The target is an Ig-like domain-containing protein, a member of a fold family built from β-strands and their connecting loops. The site addressed here covers one stranded face and the loops beside it, and the binder is a helical miniprotein of 94 residues.

The target sequence is MAKTAKQRKRSMAGFVGANGGTPLAPENSAAPEVTGTAQVGEELTASAGTWTGRPAPSLSYQWNRDGEPISGATANTYEPIEDDVGSPLTVTVTAANWSGTAAETSDPTANVAAAA

The starting binder is SLKEIEELIEKIHKLVDEAIKAVKNGKDVEKVIKDFKKNIKKTAKEIEKKMKEYYAENAGDPKVRLAAPAAVPLYPKAVEKNAKEVVEELKKLQ

The predicted pose of the binder on its target:
């Protein structure tokens, strides 16, 4: 008889180990970007960029002050604080699936301006 | 080392293939899932440990230092997500 529905779902599950659906570690094909005004009190937004991978990777964010991670700044948005004044900001996006991880860091913002 | 991490990742892929094959060969799905979850969790913990060691040994490289805060905690979560997807497919193979 025709193969059962269980066997057809086998080919979907094969995306992690089959020839046509081999696992693929995350890779970046377009860098993350920061938008918004680099100024105390103004919200910045990170775009994640473009990522390949099989299965589709999970993403996370880390905002950085002058190339150093800002503790706890892990949302896709960030509101600069007084400690940021005079420093450029970047965001690092990390992608992961069970085949690996990859990370890419945005171009820097302008140096953060004081509150208006 | 990166080679040790790559070998453990390949082990994850083999564990998935073995679980799918076992269910297709008529093994008890609940037992296969239980063993799969156990082995995946163990291997993912080994990878997390090796990643922590790698990032600590290579912290002088800015790319490594910037990646480490996110990569180490994200990887186990990604494995858990991918493993849940496989478990759901295994249940449907029964």
């Amino acid at each position: 008889m025709a193969k059962t529905a269980k066997q057809r779902k086998r080919s979907m599950a094969g995306f992690v180990g089959a020839n046509g659906g081999t696992p693929l570690a995350p890779e970046n094909s377009a860098a993350p970007e920061v938008t918004g005004t680099a100024q105390v009190g103004e919200e910045l937004t990170a775009s994640a960029g473009t990522w390949t991978g099989r299965p589709a990777p999970s993403l996370s964010y880390q905002w950085n002050r002058d190339g150093e991670p800002i503790s706890g700044a892990t949302a896709n948005t960030y509101e600069p604080i007084e400690d940021d004044v005079g420093s450029p900001l970047t965001v690092t996006v990390t992608a992961a699936n069970w085949s690996g991880t990859a990370a890419e860091t945005s171009d820097p913002t302008a140096n953060v301006a004081a509150a208006a | 080392s990166l080679k040790e991490i790559e070998e453990l990742i390949e082990k994850i892929h083999k564990l998935v293939d073995e679980a799918i094959k076992a269910v297709k060969n008529g093994k008890d799905v609940e037992k296969v899932i239980k063993d799969f979850k156990k082995n995946i969790k163990k291997t993912a913990k080994e990878i997390e440990k090796k990643m922590k060691e790698y990032y600590a040994e290579n912290a002088g490289d800015p790319k490594v230092r910037l990646a480490a805060p996110a990569a180490v905690p994200l990887y186990p979560k990604a494995v858990e997500k991918n493993a849940k997807e496989v478990v759901e497919e295994l249940k449907k193979l029964q």

In the starting model, the binder's first and third helices flank the target loop carrying W98 and S99. The third helix also runs across the target strands bearing S58 to S60 and T94 to N97, reaching as far as target E68 and P69. All structures and changes in binding described here are computed predictions, and none has been measured. Each round applies its edits to the best design so far, called the template, and is judged against it.

The first round makes V16→I/L74→Q. Binder V16, in the first helix, rests against target W98, while L74, in the third, lies across target S58 to S60 and T94 to A96. In the presence of these edits, predicted binding appears diminished. I16 still meets W98, but Q74 keeps only a contact with A96 and a hydrogen bond to the S58 backbone. A polar amide probably replaces leucine's broad nonpolar cover poorly, although the two edits are not separated.

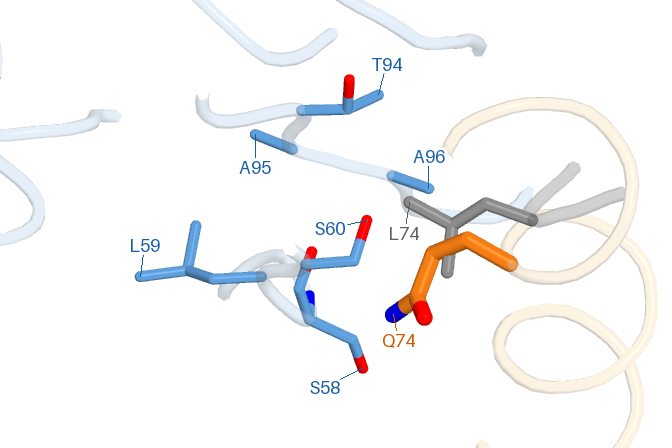
L74→Q is shown with target S58 to S60 and T94 to A96, with the old side chain gray, the new one orange and target residues blue. The close-ups each come from a single predicted structure, whose polar contacts are dashed; the text counts only contacts that most of the models share.

The second round makes A70→L/Y75→W/A78→Y, all in the third helix. A70 touches target T94, A78 sits against target A96 and N97, and Y75 contacts target W98 and T101 while hydrogen bonding to the W98 backbone. The expectation is that this combination greatly weakens binding. No reliable pose emerges, so new contacts cannot be assigned. Three enlargements on a closely fitted face may prevent the helix from seating.

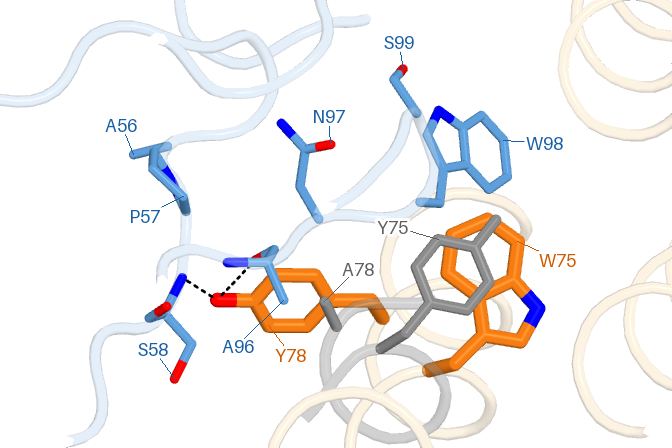
A78→Y and Y75→W are shown with target A56 to S58 and A96 to S99.

The third round makes I12→R/D17→T in the first helix, where I12 leans on target W98 and D17 has no lasting contact. For this variant, the predicted strength of binding shrinks. R12 retains the W98 contact and adds a hydrogen bond to its backbone, while T17 stays unengaged. The pose shifts, however, and binder H13 leaves target P23. The new bond may not repay the cost of placing a charge beside the indole ring.

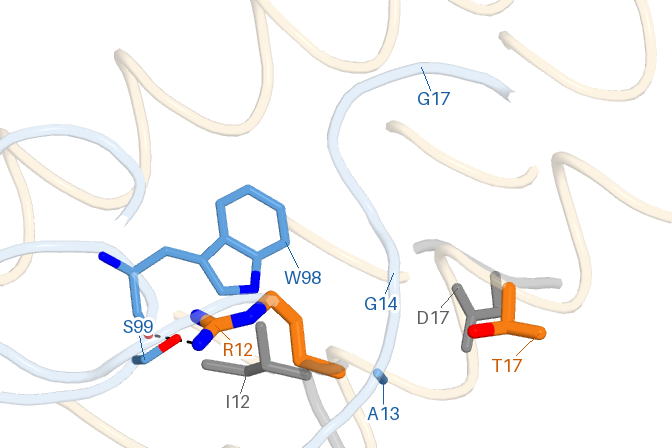
I12→R and D17→T are shown with target A13, G14, G17, W98 and S99.

The fourth round makes A71→Q/Y75→I. In the third helix, A71 only grazes target T94 and T101, next to the contacts of Y75 with target W98 and T101. With these edits, modelled binding appears greatly diminished. The complex cannot be placed with confidence. Isoleucine lacks both the ring and the hydroxyl of tyrosine, and glutamine may crowd the space held by alanine, so either could be responsible.

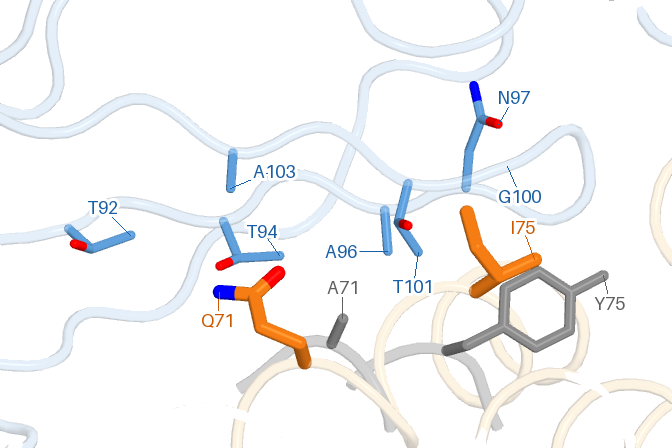
Y75→I and A71→Q are laid onto the earlier design's pose, with target T94, A96, N97, G100 and T101.

The fifth round makes I12→K/K24→H, changing a neighbor of target W98 and a first-helix residue with no steady contact. The calculation suggests that this pair weakens binding. K12 touches W98 and hydrogen bonds to its backbone, and H24 remains free. Binder H13 trades target P23 for contact and a hydrogen bond with W98, and Y75 gains target G100, but binder V79 loses W98 and N82 loses target P55. Arginine and lysine have now both accompanied a decline, suggesting that position 12 prefers a nonpolar side chain.

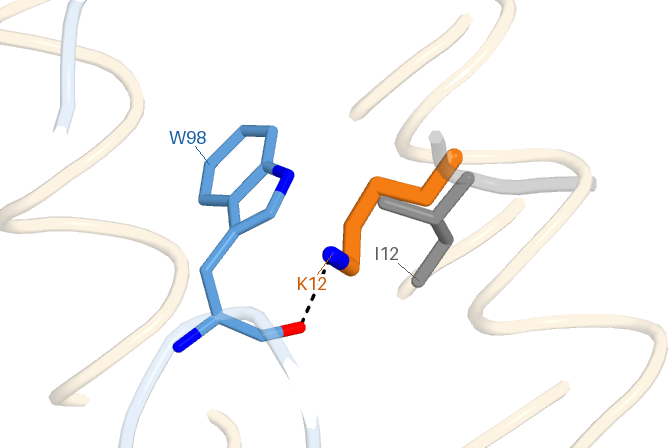
I12→K is shown with target W98.

The sixth round makes L2→E/E7→K near the start of the first helix, where neither residue holds a contact with the target. For this variant, the computed strength of binding grows substantially. Neither new side chain engages the target, yet the pose shifts. The contacts do not explain the gain, though a negative charge near a helix's amino terminus is generally stabilizing and could help indirectly. Both edits are carried forward in a new template.

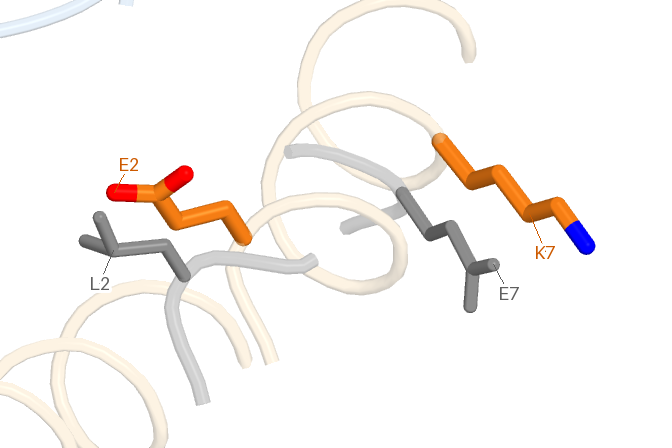
L2→E and E7→K are shown, with no target residue near enough to be drawn.

The seventh round makes L74→I/N82→F in the third helix. L74 spans the two target strands, and N82 contacts target P55 and W98 and hydrogen bonds to the W98 backbone. In the presence of this pair, predicted binding appears sharply diminished. I74 loses T94 and A95, while F82 keeps only its packing against W98. The pose moves, and binder V16, F36 and V86 all lose W98. Leucine's shape and asparagine's hydrogen bond may both help set the register, which hydrophobicity alone does not preserve.

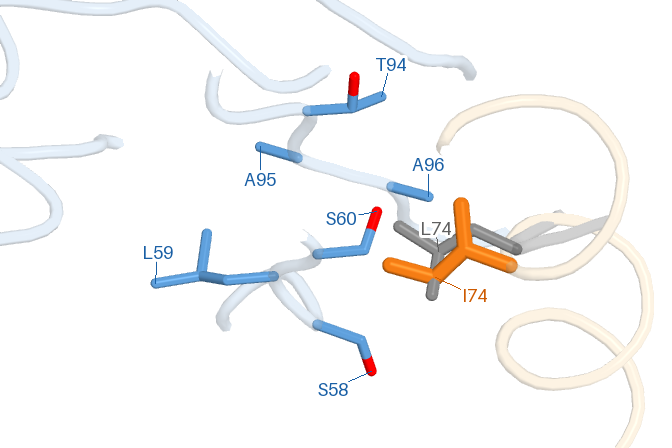
L74→I is shown with target S58 to S60 and T94 to A96.

The eighth round makes Y55→F/A83→M. Y55, in the second helix, brushes target T101, and A83, in the third, brushes target W98. These edits are expected to weaken binding. F55 has no steady contact, and M83 meets W98 no more firmly than alanine does, although binder I40 now reaches it. Loss of the tyrosine hydroxyl may matter, but such faint contacts offer little explanation.

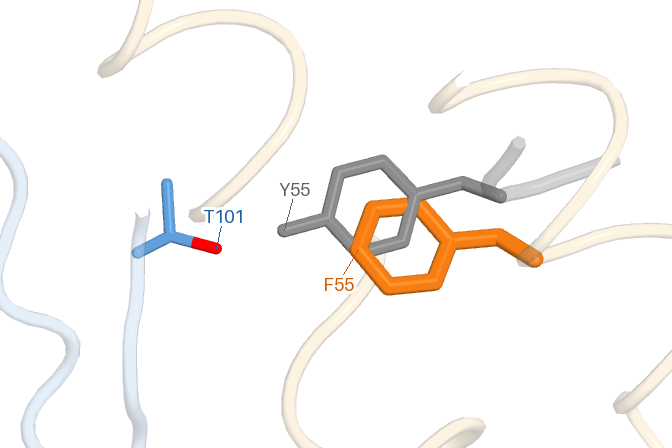
Y55→F is shown with target T101.

The ninth round makes A70→L/E89→Q in the third helix. In this template A70 lightly meets target S60 and T94, and E89 has no stable partner. For this variant, the modelled strength of binding shrinks markedly. L70 reaches target Y61, Q62 and T94, Q89 skims target F15, and the pose shifts. Both variants containing L70 have fared very poorly, suggesting that its bulk displaces the helix even as it finds new partners.

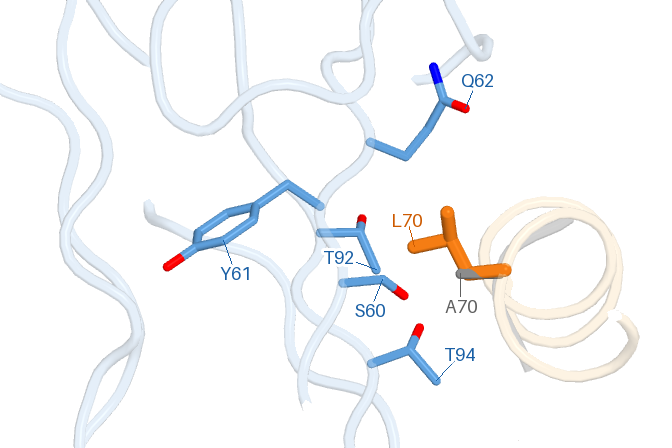
A70→L is shown with target S60, Y61, Q62, T92 and T94.

The tenth round makes E6→K/A83→M/K92→R. E6 in the first helix and K92 in the third lack steady contacts, while A83 lies at the edge of target W98. With these edits, computed binding appears diminished. Binder K6 and R92 remain unengaged and M83 remains marginal, while binder V16 gains target F15 and I40 gains W98. The added contacts leave the decline unexplained.

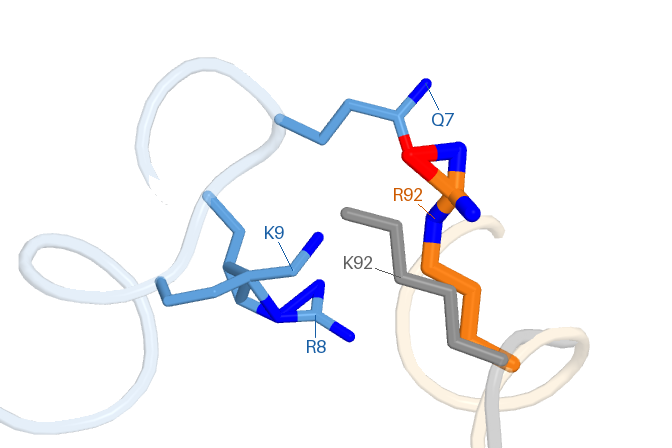
K92→R is shown with target Q7, R8 and K9.

The eleventh round makes E10→K/K21→E/A83→M, pairing the edit beside target W98 with charge reversals at two first-helix positions that make no regular contact. The prediction is that this set leaves binding essentially unchanged. K10 and E21 find no partner, and M83 again only grazes W98. Methionine thus seems tolerable here, which cautions against blaming it alone for the earlier declines.

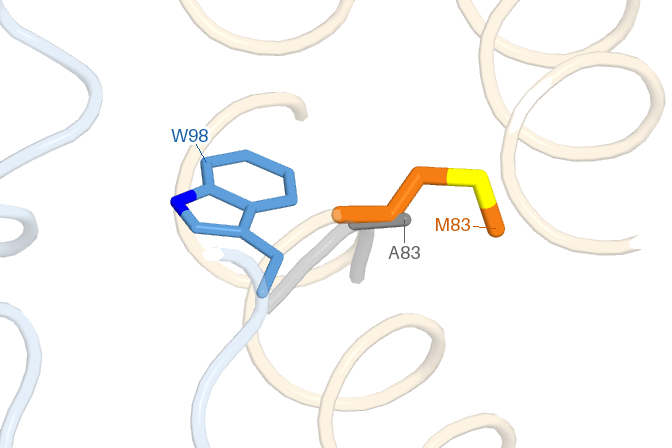
A83→M is shown with target W98.

The twelfth round makes D17→E/Y55→H. In the current pose, binder D17 packs against target S11 and hydrogen bonds to both S11 and the M12 backbone, while Y55 brushes target T101. For this variant, the predicted strength of binding shrinks. E17 loses both bonds and makes only glancing contact, and H55 leaves T101. The extra methylene probably carries the carboxylate out of position, though Y55 has also been replaced in an earlier weaker variant and may contribute.

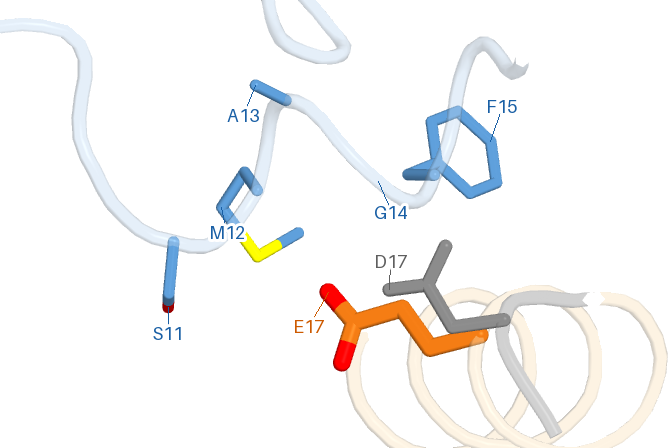
D17→E is shown with target S11 to F15.

The thirteenth round makes E6→K/V64→L/K84→D, one edit in the first helix and two in the third, all at positions without steady target contact. In their presence, modelled binding appears diminished. L64 and D84 remain free, while binder K6 just reaches target K6. Repulsion near the target's basic amino terminus could contribute, and would fit both variants with E6→K, but the evidence is thin.

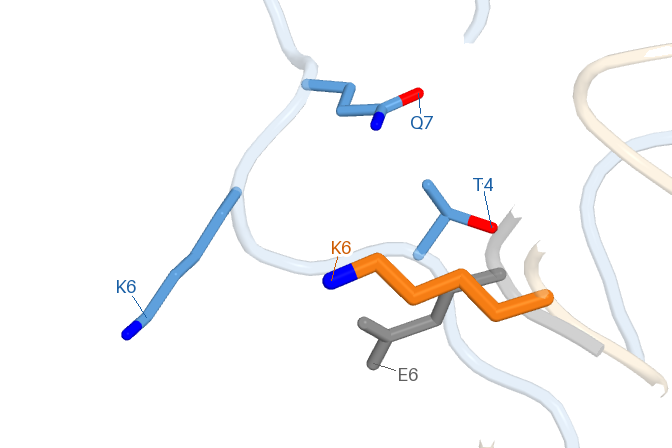
E6→K is shown with target T4, K6 and Q7.

The fourteenth round makes K63→S/L66→A/K81→Q in the third helix. K63 has no lasting contact, L66 rests on target N64 and P69, and K81 skims target A56 and S58. The calculation suggests that these edits weaken binding. A66 only brushes target Q62, N64, P69 and T92, and neither S63 nor Q81 holds a contact. Alanine is probably too short to secure this end of the interface.

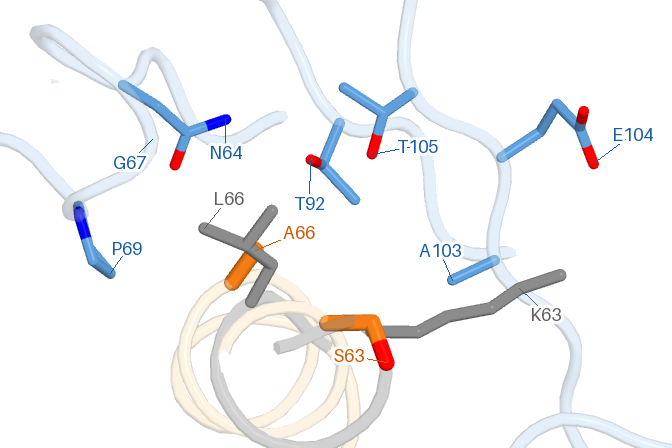
L66→A and K63→S are shown with target N64, G67, P69, T92 and A103 to T105.

The fifteenth round makes E10→K/V64→L/P76→K. None of these residues, E10 in the first helix or V64 and P76 in the third, steadily touches the target. For this variant, the predicted strength of binding grows. The new side chains also stay clear, but binder Y75 gains contact with target N97. Removing the adjacent proline may let the helix present Y75 better. That remains an inference, since the other two edits have previously appeared only with different partners. All three enter the template.

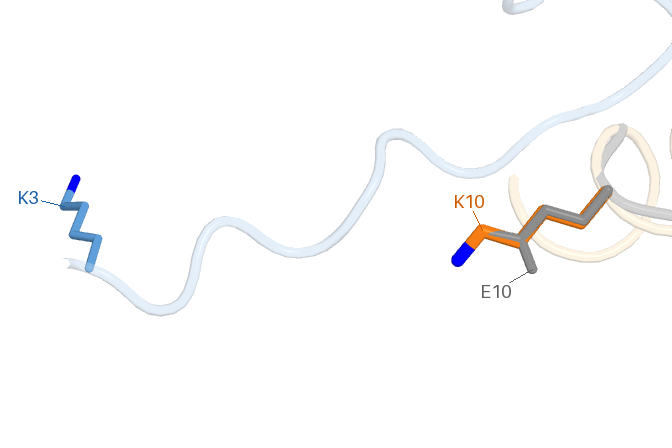
E10→K is shown with target K3.

The sixteenth round makes H13→I/R65→K. H13, in the first helix, contacts target A13 and P23 and hydrogen bonds to target S99, while R65, in the third, forms a salt bridge with target E68. With these edits, computed binding appears diminished. K65 preserves the bridge, but I13 keeps only P23. Binder V16 loses target A13, and D17 loses its S11 packing and M12 backbone bond, although I40 gains target W98 and V86 gains target F15. Histidine probably helps hold the first helix against these loops.

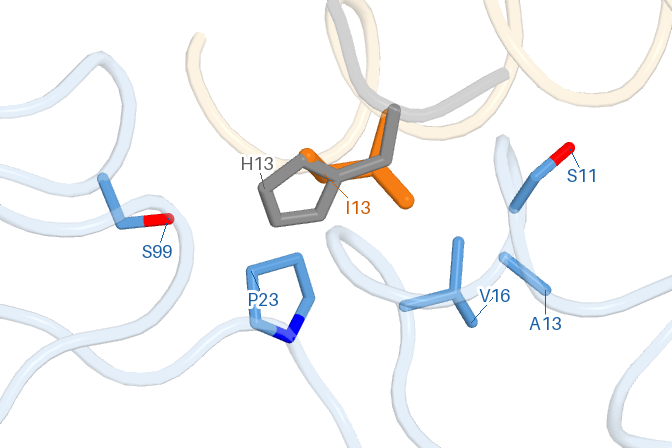
H13→I is shown with target S11, A13, V16, P23 and S99.

The seventeenth round makes H13→K/A78→T/K81→Y. Besides H13 and its bond to target S99, this changes A78, which sits on target A96 and N97, and K81, which grazes target A56 and S58. The expectation is that this set greatly weakens binding. K13 retains only target P23, T78 keeps N97 but trades A96 for packing and a hydrogen bond with S58, and Y81 meets target R8. Binder I20 gains target V16, I40 gains W98 and N82 adds a bond to W98, but binder V16 loses target M12 and A13 and D17 loses its bond to S11. Both histidine replacements thus accompany a loosened first helix, and added bulk at position 78 may compound the loss.

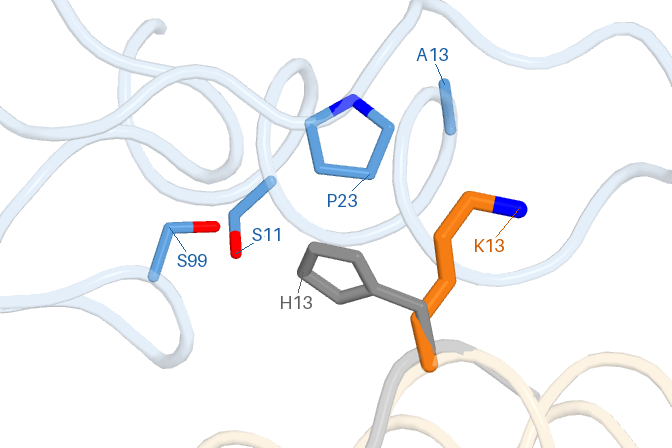
H13→K is shown with target S11, A13, P23 and S99.

The best design overall is the template from the fifteenth round, carrying L2→E/E7→K/E10→K/V64→L/P76→K. It is predicted to bind far better than the starting design, with a confidently modelled interface, although none of the edited side chains steadily touches the target.

Its sequence is SEKEIEKLIKKIHKLVDEAIKAVKNGKDVEKVIKDFKKNIKKTAKEIEKKMKEYYAENAGDPKLRLAAPAAVPLYKKAVEKNAKEVVEELKKLQ

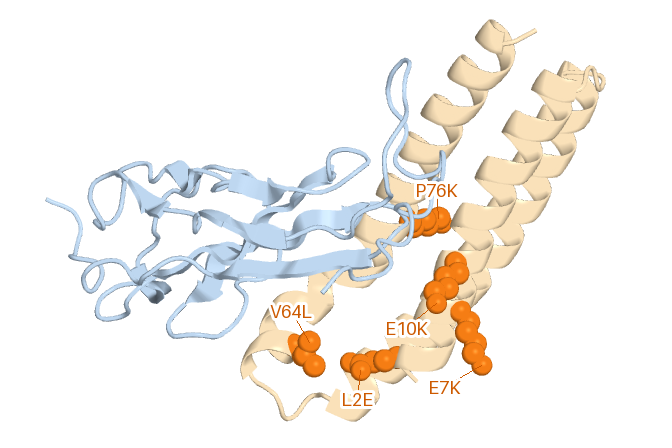
The final complex is shown with the target pale blue, the binder pale orange and the side chains that differ from the start as orange spheres.

The predictions favor a binder that encloses target W98 with nonpolar side chains, here I12, V16, F36, V79 and V86, while Y75 and N82 both pack against it and hydrogen bond to its backbone. Across the target strands they favor leucine at binder position 74, flanked by small alanines at 70 and 78. Binder L66 against target P69 and the basic R65 opposite target E68 hold one end of the interface. At the other, the favored residues are histidine at 13, bonded to target S99, and a short carboxylate at 17, bonded to target S11 and the M12 backbone.

Because edits always come in groups, these individual preferences are inferred. The predictions disfavor bulk at binder positions 70 and 78, positive charge at 12, shortening L66, lengthening D17, and replacing H13, L74, Y75 or N82, even where a substitute makes new contacts. They favor keeping this contact surface and exploring the positions around it, where edits can lower predicted binding but also supply the only gains seen.